# Fitting a nanobody to a DUF4325 domain

This site asks a binder to cover exposed aromatic and aliphatic side chains while also satisfying the charged groups and backbone atoms around them. It lies on a DUF4325 domain-containing protein from Flavobacteriaceae and spans helices, loops and a strand. The binder is a 122-residue nanobody.

Target sequence: MIQIELNKKYGPVISDEESKLIYDELINLIDNNKTVKLNFKDIITMSTKSAKRIFGEIYFKMKPEDFYNRIIIENASSILQEIIYDSIINYSEGENK

Starting nanobody: QVQLAESGGGLVQAGGSLRLSCAASGRTFSILDMGWFRQAPGKERDFVAGIRLSNGSTYYADSVKGRFTITRDNYKNTLYLQMDSLKPEDTAVYYCKGYYRTYSNILFAPVWGQGTLVTVSS

A model of the two together, with the target as the first chain:
Amino acid sequence: MIQIELNKKYGPVISDEESKLIYDELINLIDNNKTVKLNFKDIITMSTKSAKRIFGEIYFKMKPEDFYNRIIIENASSILQEIIYDSIINYSEGENK
Amino acid sequence: QVQLAESGGGLVQAGGSLRLSCAASGRTFSILDMGWFRQAPGKERDFVAGIRLSNGSTYYADSVKGRFTITRDNYKNTLYLQMDSLKPEDTAVYYCKGYYRTYSNILFAPVWGQGTLVTVSS
Repeated sequence: MIQIELNKKYGPVISDEESKLIYDELINLIDNNKTVKLNFKDIITMSTKSAKRIFGEIYFKMKPEDFYNRIIIENASSILQEIIYDSIINYSEGENK
Repeated sequence: QVQLAESGGGLVQAGGSLRLSCAASGRTFSILDMGWFRQAPGKERDFVAGIRLSNGSTYYADSVKGRFTITRDNYKNTLYLQMDSLKPEDTAVYYCKGYYRTYSNILFAPVWGQGTLVTVSS
């Protein structure tokens, strides 16, 4: 299992540019049969666009079983949980292409 | 918070059909994805079919494509697995599984039903 400490790598706010880096890292890890734990401790916020890029795109790229078992999302604030959840529920496949 | 209950298992002859049901209860609004798994005697639990509730898309294991159909009844919060052209190798305990949003430290969690036995005789 690979753990990513998002605050340590990107600080307390995830920029739209950083969301591309996070997405690329996740895709690479998934393609190499890794399980990833994303630790959102001390992350204040990110944009809806960033959340859709990271989670909406990966959620629809992966089979549901793979997504839930291989991408573990932990320690997000209530507000950030809503942003992440909404990014998955309101995502249209291909939306950012 | 979310509970799943399977029904519809039984004994059926090869070439026959059977429909499994999975009734969801509790905080069913929080469920994002549902699916069916099966465990044959002496084997690990394997994926059979899944449905993404947000857009209705479905996925099937290669061994059941064209024979099994997963559907959901929105009014009854019930997941179905229609199994046609059954073979002895389909003999297993069939489990319903869901993934739901928590409001805890880990955003998503699984829930399983108790299982229902399907026996396909030659």

Numbering runs sequentially along each chain and follows no antibody scheme. All structures and binding outcomes here are computer predictions, with nothing measured.

At the start, the nanobody's CDR1 and CDR2 lie against the target's Tyr59, Pro64, Tyr68 and Tyr85. CDR3 reaches from the target's Glu65 to its strand at Ile73 and its helix around Gln81. Mutations are always in the binder, and each mutant is built on and compared with the incumbent, the best design so far.

## Asp33→Arg + Ser54→Thr

Placed in the starting design, this pair shifts predicted binding very unfavorably. Asp33 in CDR1 hydrogen-bonds to the target's Tyr59 and Tyr68 and lies against its Pro64, while Ser54 in CDR2 only grazes the target. The mutant has no reliable docked structure. Replacing a short acceptor with a long cation is the likelier culprit, though the mutations are not separated.

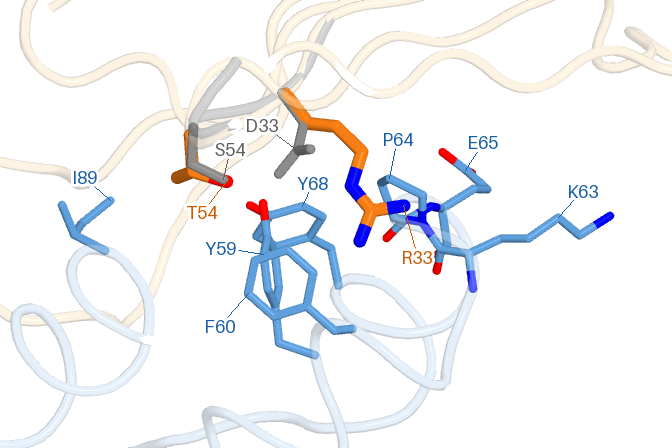
Asp33→Arg + Ser54→Thr laid onto the earlier pose near target Tyr59, Pro64 and Tyr68, with old side chains gray, new ones orange and target residues blue. In every panel, a dashed line is a polar contact in that particular model; the discussion ignores those that don't recur across predictions.

## Tyr59→Ile + Tyr103→Thr

This mutant's modelled grip on the target loosens. The binder's own Tyr59, in CDR2, rests on target Pro64, as does isoleucine. In CDR3, Tyr103 brushes target Gln81 and Glu82, and threonine brushes only Gln81. Binder Asp33 also loses its packing on Pro64. Smaller side chains may cover the surface less well, but these modest changes give no clear cause.

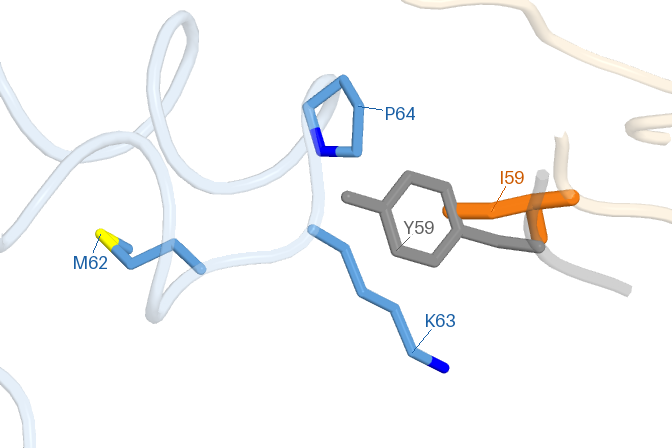
Binder Tyr59→Ile beside target Met62, Lys63 and Pro64.

## Leu107→Ile

Leu107→Ile is predicted to be unfavorable for binding. Both isomers pack from CDR3 against target Ile73, Gln81 and Ile84, but the backbone hydrogen bond to Ile73 disappears. Branching at the β-carbon may make it harder for the loop to lie along the target's strand.

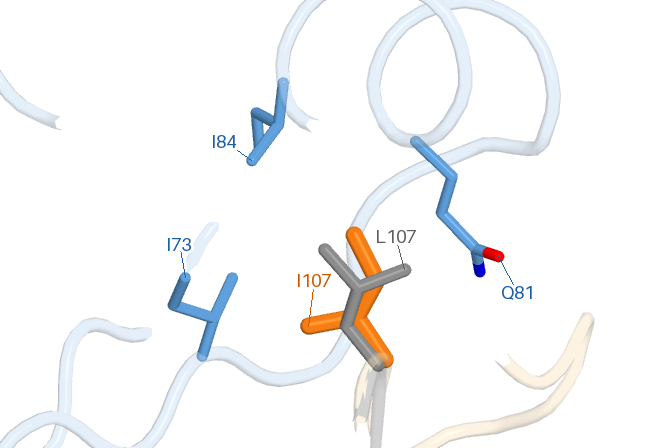
Leu107→Ile with target Ile73, Gln81 and Ile84.

## Ser54→Ile

With Ser54→Ile, the modelled complex seems more tightly bound. Serine hardly reaches the target's Tyr59 and Phe60, whereas isoleucine packs against its Tyr59 and Ile89. The gain plausibly comes from burying hydrophobic surface that a small hydroxyl side chain leaves open. This mutant becomes the incumbent.

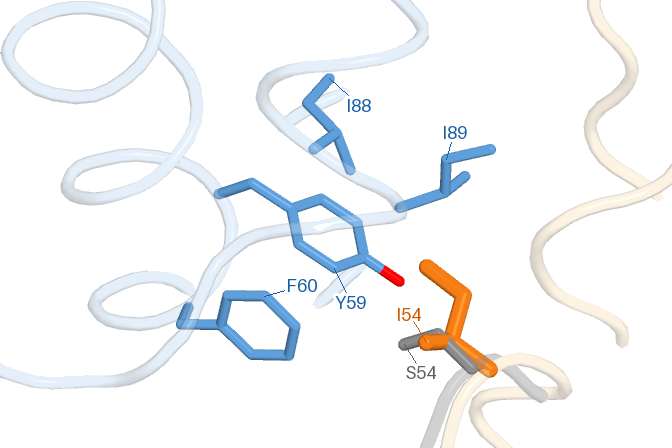
Ser54→Ile with target Tyr59, Phe60, Ile88 and Ile89.

## Arg52→Lys + Tyr59→Met

With this pair, the binder's predicted hold loosens sharply. Arg52 in CDR2 hydrogen-bonds to the backbone of target Tyr59 and Met62. Lysine keeps those bonds but loses the bond to that tyrosine's side chain and the packing on target Phe60. Binder Met59 still covers target Pro64 and adds Lys63. The losses suggest that arginine's flat guanidinium supplies more than charge, although methionine may share the blame.

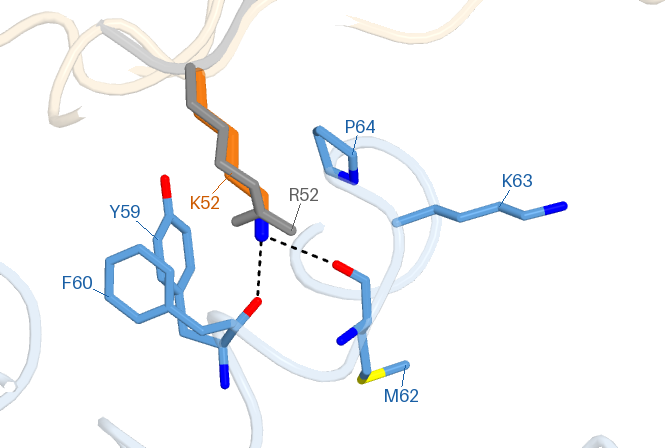
Arg52→Lys with target Tyr59, Phe60, Met62 and Pro64.

## Leu32→Val

Relative to the incumbent, Leu32→Val is predicted to bind far worse. Leucine in CDR1 packs on target Tyr85, and valine touches both Tyr85 and Tyr68. Meanwhile, binder Phe108 trades target Ile73 for Tyr85. A shorter, β-branched residue may unsettle the shared hydrophobic packing despite touching an additional neighbor.

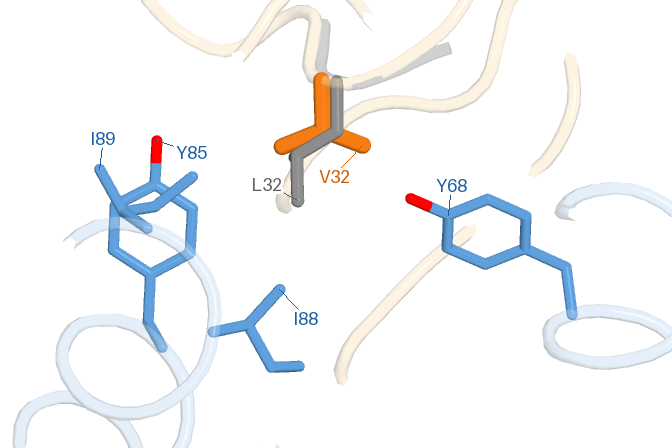
Leu32→Val with target Tyr68, Tyr85, Ile88 and Ile89.

## Leu107→Gly + Phe108→Ala

In the incumbent, these mutations shift computed binding very unfavorably. No dependable pose emerges. Leu107 normally covers target Ile73, Gln81 and Ile84, while Phe108 sits among target Phe67, Tyr68, Ile73 and Ile88. Stripping both side chains presumably empties the hydrophobic center of the interface, and glycine may also make CDR3 floppier.

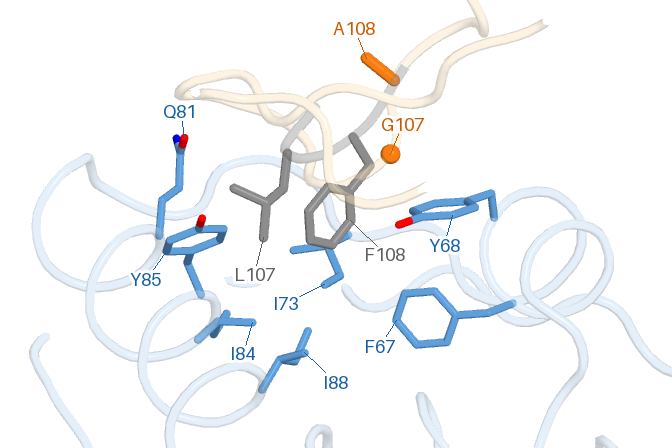
Leu107→Gly + Phe108→Ala with target Phe67, Tyr68, Ile73, Ile84 and Ile88.

## Ile106→Ser + Leu107→Met

This mutant's predicted grip neither tightens nor loosens appreciably. CDR3 position 106 only skims the target's strand with either side chain. Met107 keeps leucine's packing partners and reaches target Tyr85, but the backbone bond to target Ile73 goes. Binder Phe108 also leaves Ile73, and binder Asn105 changes how it bonds to target Asn75. Gains and losses may cancel, and the incumbent stays.

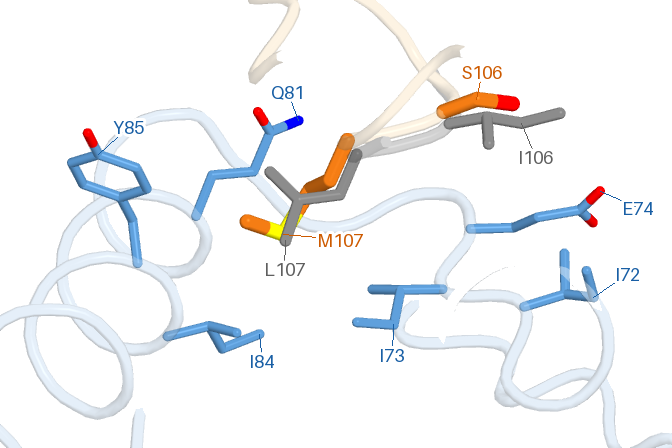
Ile106→Ser + Leu107→Met with target Ile72, Ile73, Glu74 and Tyr85.

## Tyr99→Met + Leu107→Ile

The pair is computed to be highly unfavorable for binding. Tyr99 in CDR3 hydrogen-bonds to target Glu65 and packs on it and Tyr68, while methionine keeps only Tyr68. Ile107 again lacks the backbone bond to target Ile73. Binder Phe108 leaves Ile73 too, and binder Arg52 loses its bond to the target's Tyr59 side chain. The drop exceeds that from Leu107→Ile in its earlier test, suggesting that the tyrosine matters as well.

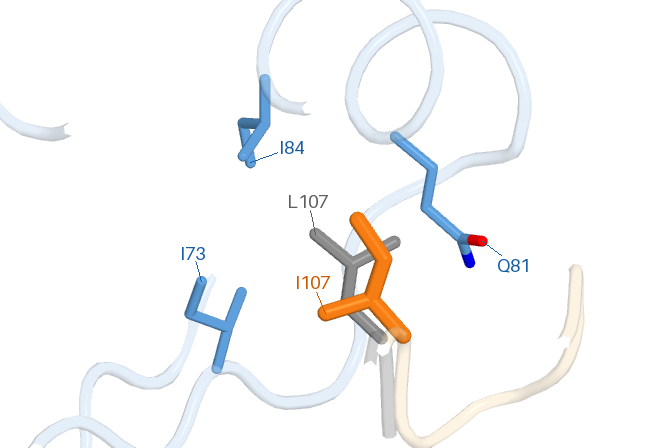
Leu107→Ile against target Ile73, Gln81 and Ile84.

## Asp33→Ile + Arg101→Asn

With these mutations, the predicted complex seems much more loosely bound. It has no trustworthy pose from which to read contacts. Isoleucine cannot accept Asp33's hydrogen bonds from target Tyr59 and Tyr68. Asparagine cannot reproduce the salt bridge from Arg101, in CDR3, to target Glu82, and it offers less surface to target Tyr85. Either loss could contribute.

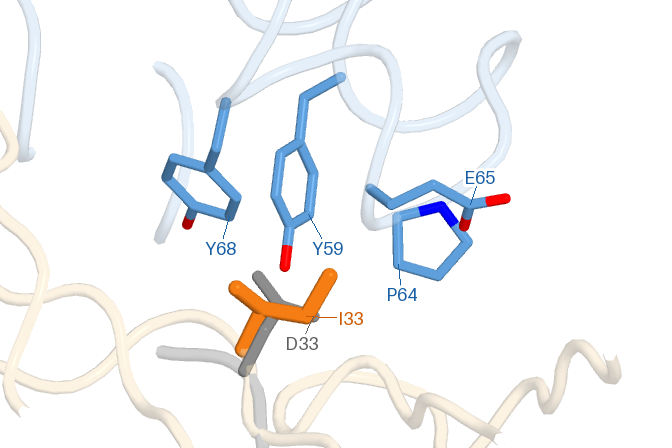
Asp33→Ile with target Tyr59, Pro64, Glu65 and Tyr68.

## Leu32→Ile

With Leu32→Ile, the binder's modelled hold loosens. Like valine, isoleucine adds target Tyr68 to the Tyr85 contact, and binder Phe108 again trades target Ile73 for Tyr85. Binder Asn105 gains a bond to the backbone of target Asn75. The penalty is smaller than valine's, suggesting that both size and branching matter here.

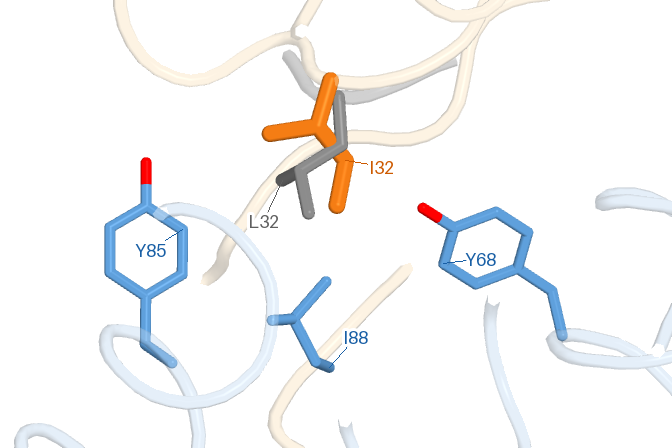
Leu32→Ile with target Tyr68, Tyr85 and Ile88.

## Asp33→Leu + Arg101→Gln

Against the incumbent, this mutant is expected to bind far worse. Its placement on the target is again uncertain. Leucine resembles aspartate in shape but offers the target's tyrosine hydroxyls no partner, and glutamine lacks the charge to pair with target Glu82. Every Asp33 replacement has lost a reliable pose, which implicates that carboxylate, though a second mutation was always present.

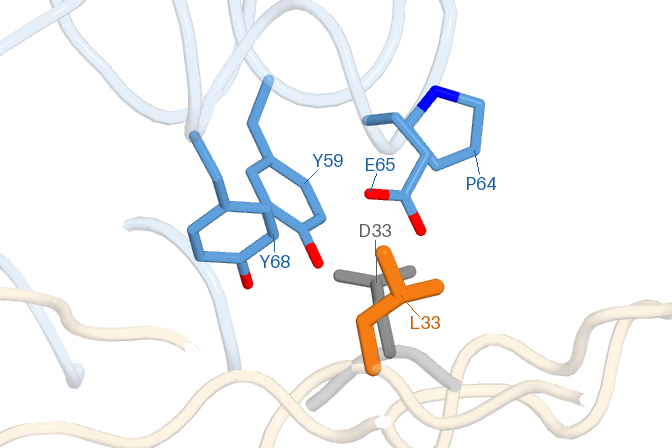
Asp33→Leu with target Tyr59, Pro64, Glu65 and Tyr68.

## Arg101→Leu + Leu107→Met

Introduced into the incumbent, this pair shifts predicted binding favorably. Leu101 gives up the salt bridge to target Glu82 but packs on target Gln81 and Tyr85. Met107 also reaches Tyr85, this time keeping the backbone bond to target Ile73. Binder Leu32 gains target Tyr59 and Ile88, and binder Tyr103 gains Ser78, while Phe108 loses Ile88 and Asn105 packs less on Asn75.

Fuller burial of Tyr85 may outweigh the ion pair, though neither mutation can take sole credit. The salt bridge appears dispensable, which further implicates Asp33 in the earlier pairs. Both mutations carry forward.

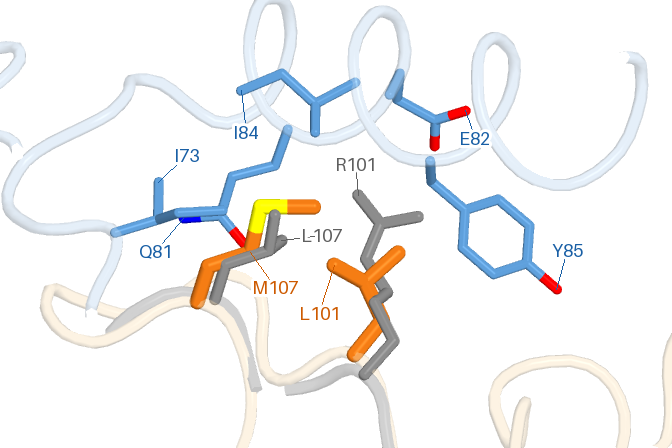
Arg101→Leu + Leu107→Met with target Ile73, Gln81, Glu82 and Tyr85.

## Leu32→Asp + Arg52→Glu

This mutant's computed grip loosens greatly. Asp32 keeps none of leucine's packing on target Tyr59, Tyr85 and Ile88. Glu52 cannot donate arginine's hydrogen bonds to the target backbone and only grazes Pro64. The binder shifts, its Phe37 leaving target Glu65 and its Ile54 leaving Ile89, while its Phe108 meets Tyr85. Both carboxylates look mismatched, one facing hydrophobic surface and the other backbone carbonyls.

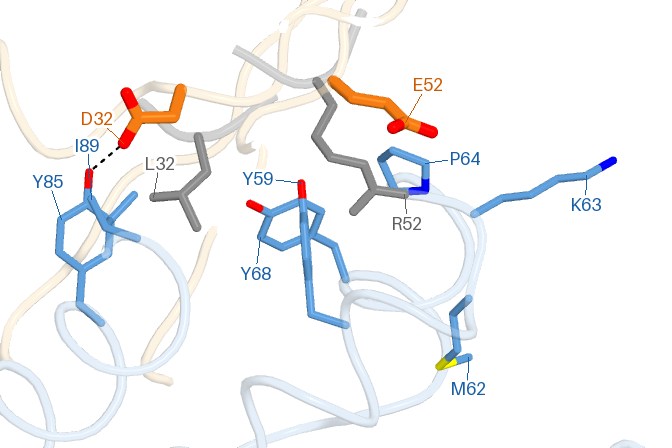
Leu32→Asp + Arg52→Glu with target Tyr59, Met62, Pro64 and Tyr85.

## Phe29→Ser + Tyr59→Asp

This pair is favorable for predicted binding. Position 29 in CDR1 hydrogen-bonds to target Tyr85 through its backbone with either side chain. Binder Asp59 exchanges packing on target Pro64 for a salt bridge to Lys63, and binder Leu32 loses contact with the target's Tyr59. The new ion pair, unavailable to isoleucine or methionine, is a plausible source of the gain, but Ser29 may contribute. This mutant becomes the incumbent.

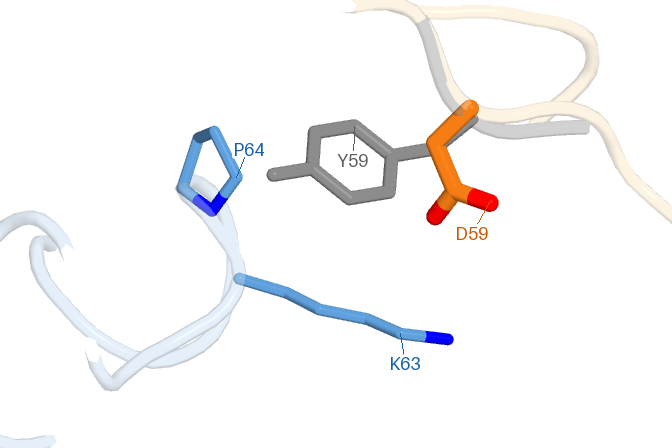
Binder Tyr59→Asp with target Lys63 and Pro64.

## Asn105→Pro

With Asn105→Pro, the computed complex seems more loosely bound. This CDR3 position keeps its backbone hydrogen bond to target Asn75, but binder Leu101 loses its packing on target Gln81. Proline's ring may constrain the loop awkwardly, though the contacts explain little.

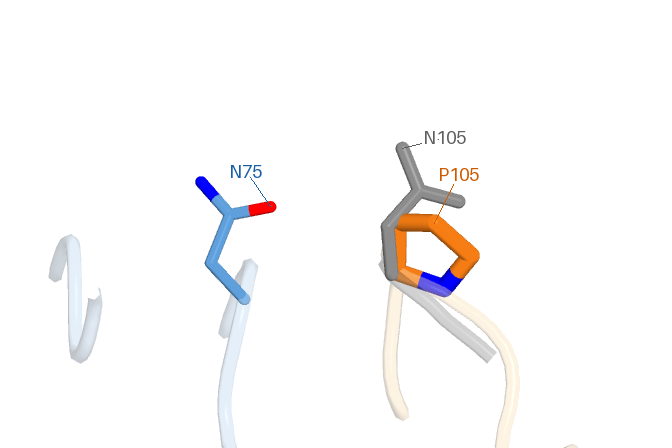
Asn105→Pro beside target Asn75.

## Arg52→Phe + Asn105→Gln

With these mutations, the predicted hold loosens markedly. Phe52 retains only packing on target Pro64, losing arginine's hydrogen bonds to target Tyr59 and Met62. Gln105 preserves the backbone bond to target Asn75. Binder Leu53 gains target Ile89, but binder Ser29 loses its bond to Tyr85, and Asp33 stops packing on the target's Tyr59 and Pro64. Position 52 is the likelier cause, since a flat ring supplies no hydrogen-bond donors.

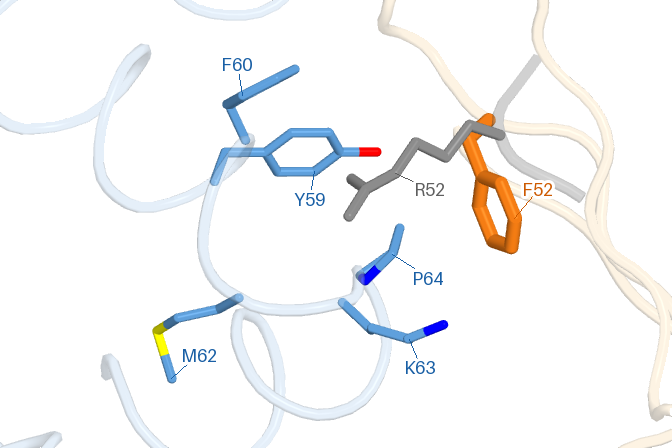
Arg52→Phe with target Tyr59, Phe60, Met62 and Pro64.

## The best design and what the target wants

The best design carries Phe29→Ser + Ser54→Ile + Tyr59→Asp + Arg101→Leu + Leu107→Met. It is predicted to bind far better than the start, with a confidently modelled interface.

Final nanobody: QVQLAESGGGLVQAGGSLRLSCAASGRTSSILDMGWFRQAPGKERDFVAGIRLINGSTDYADSVKGRFTITRDNYKNTLYLQMDSLKPEDTAVYYCKGYYLTYSNIMFAPVWGQGTLVTVSS

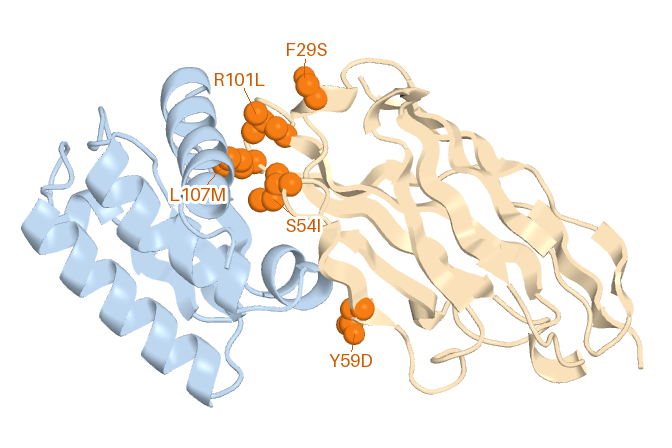
The whole final complex, with the target pale blue, the binder pale orange and side chains that differ from the start as orange spheres.

Around the target's Tyr59, Met62 and Tyr68, the predictions favor specific polar partners: aspartate at binder position 33 to accept hydrogen bonds and arginine at 52 to donate them. They also favor retaining binder Tyr99 against target Glu65, which pairs with binder Lys97, and an aspartate at binder position 59 facing target Lys63. This evidence comes from paired mutations, and Lys97 is untested.

On the hydrophobic surface, the favored binder has Phe108 among target Phe67, Tyr68, Ile73 and Ile88, and Ile54 against target Phe60 and Ile89. Its Leu32, Leu101 and Met107 surround target Tyr85, while the CDR3 backbone bonds to target Ile73 and Asn75.

The predictions argue against β-branched residues at binder positions 32 and 107, proline at 105, stripping 107 and 108 together, and replacing Asp33 or Arg52. They favor charge where it meets a suitable partner, and well-fitted nonpolar side chains around the target's Tyr85, even at the cost of a salt bridge.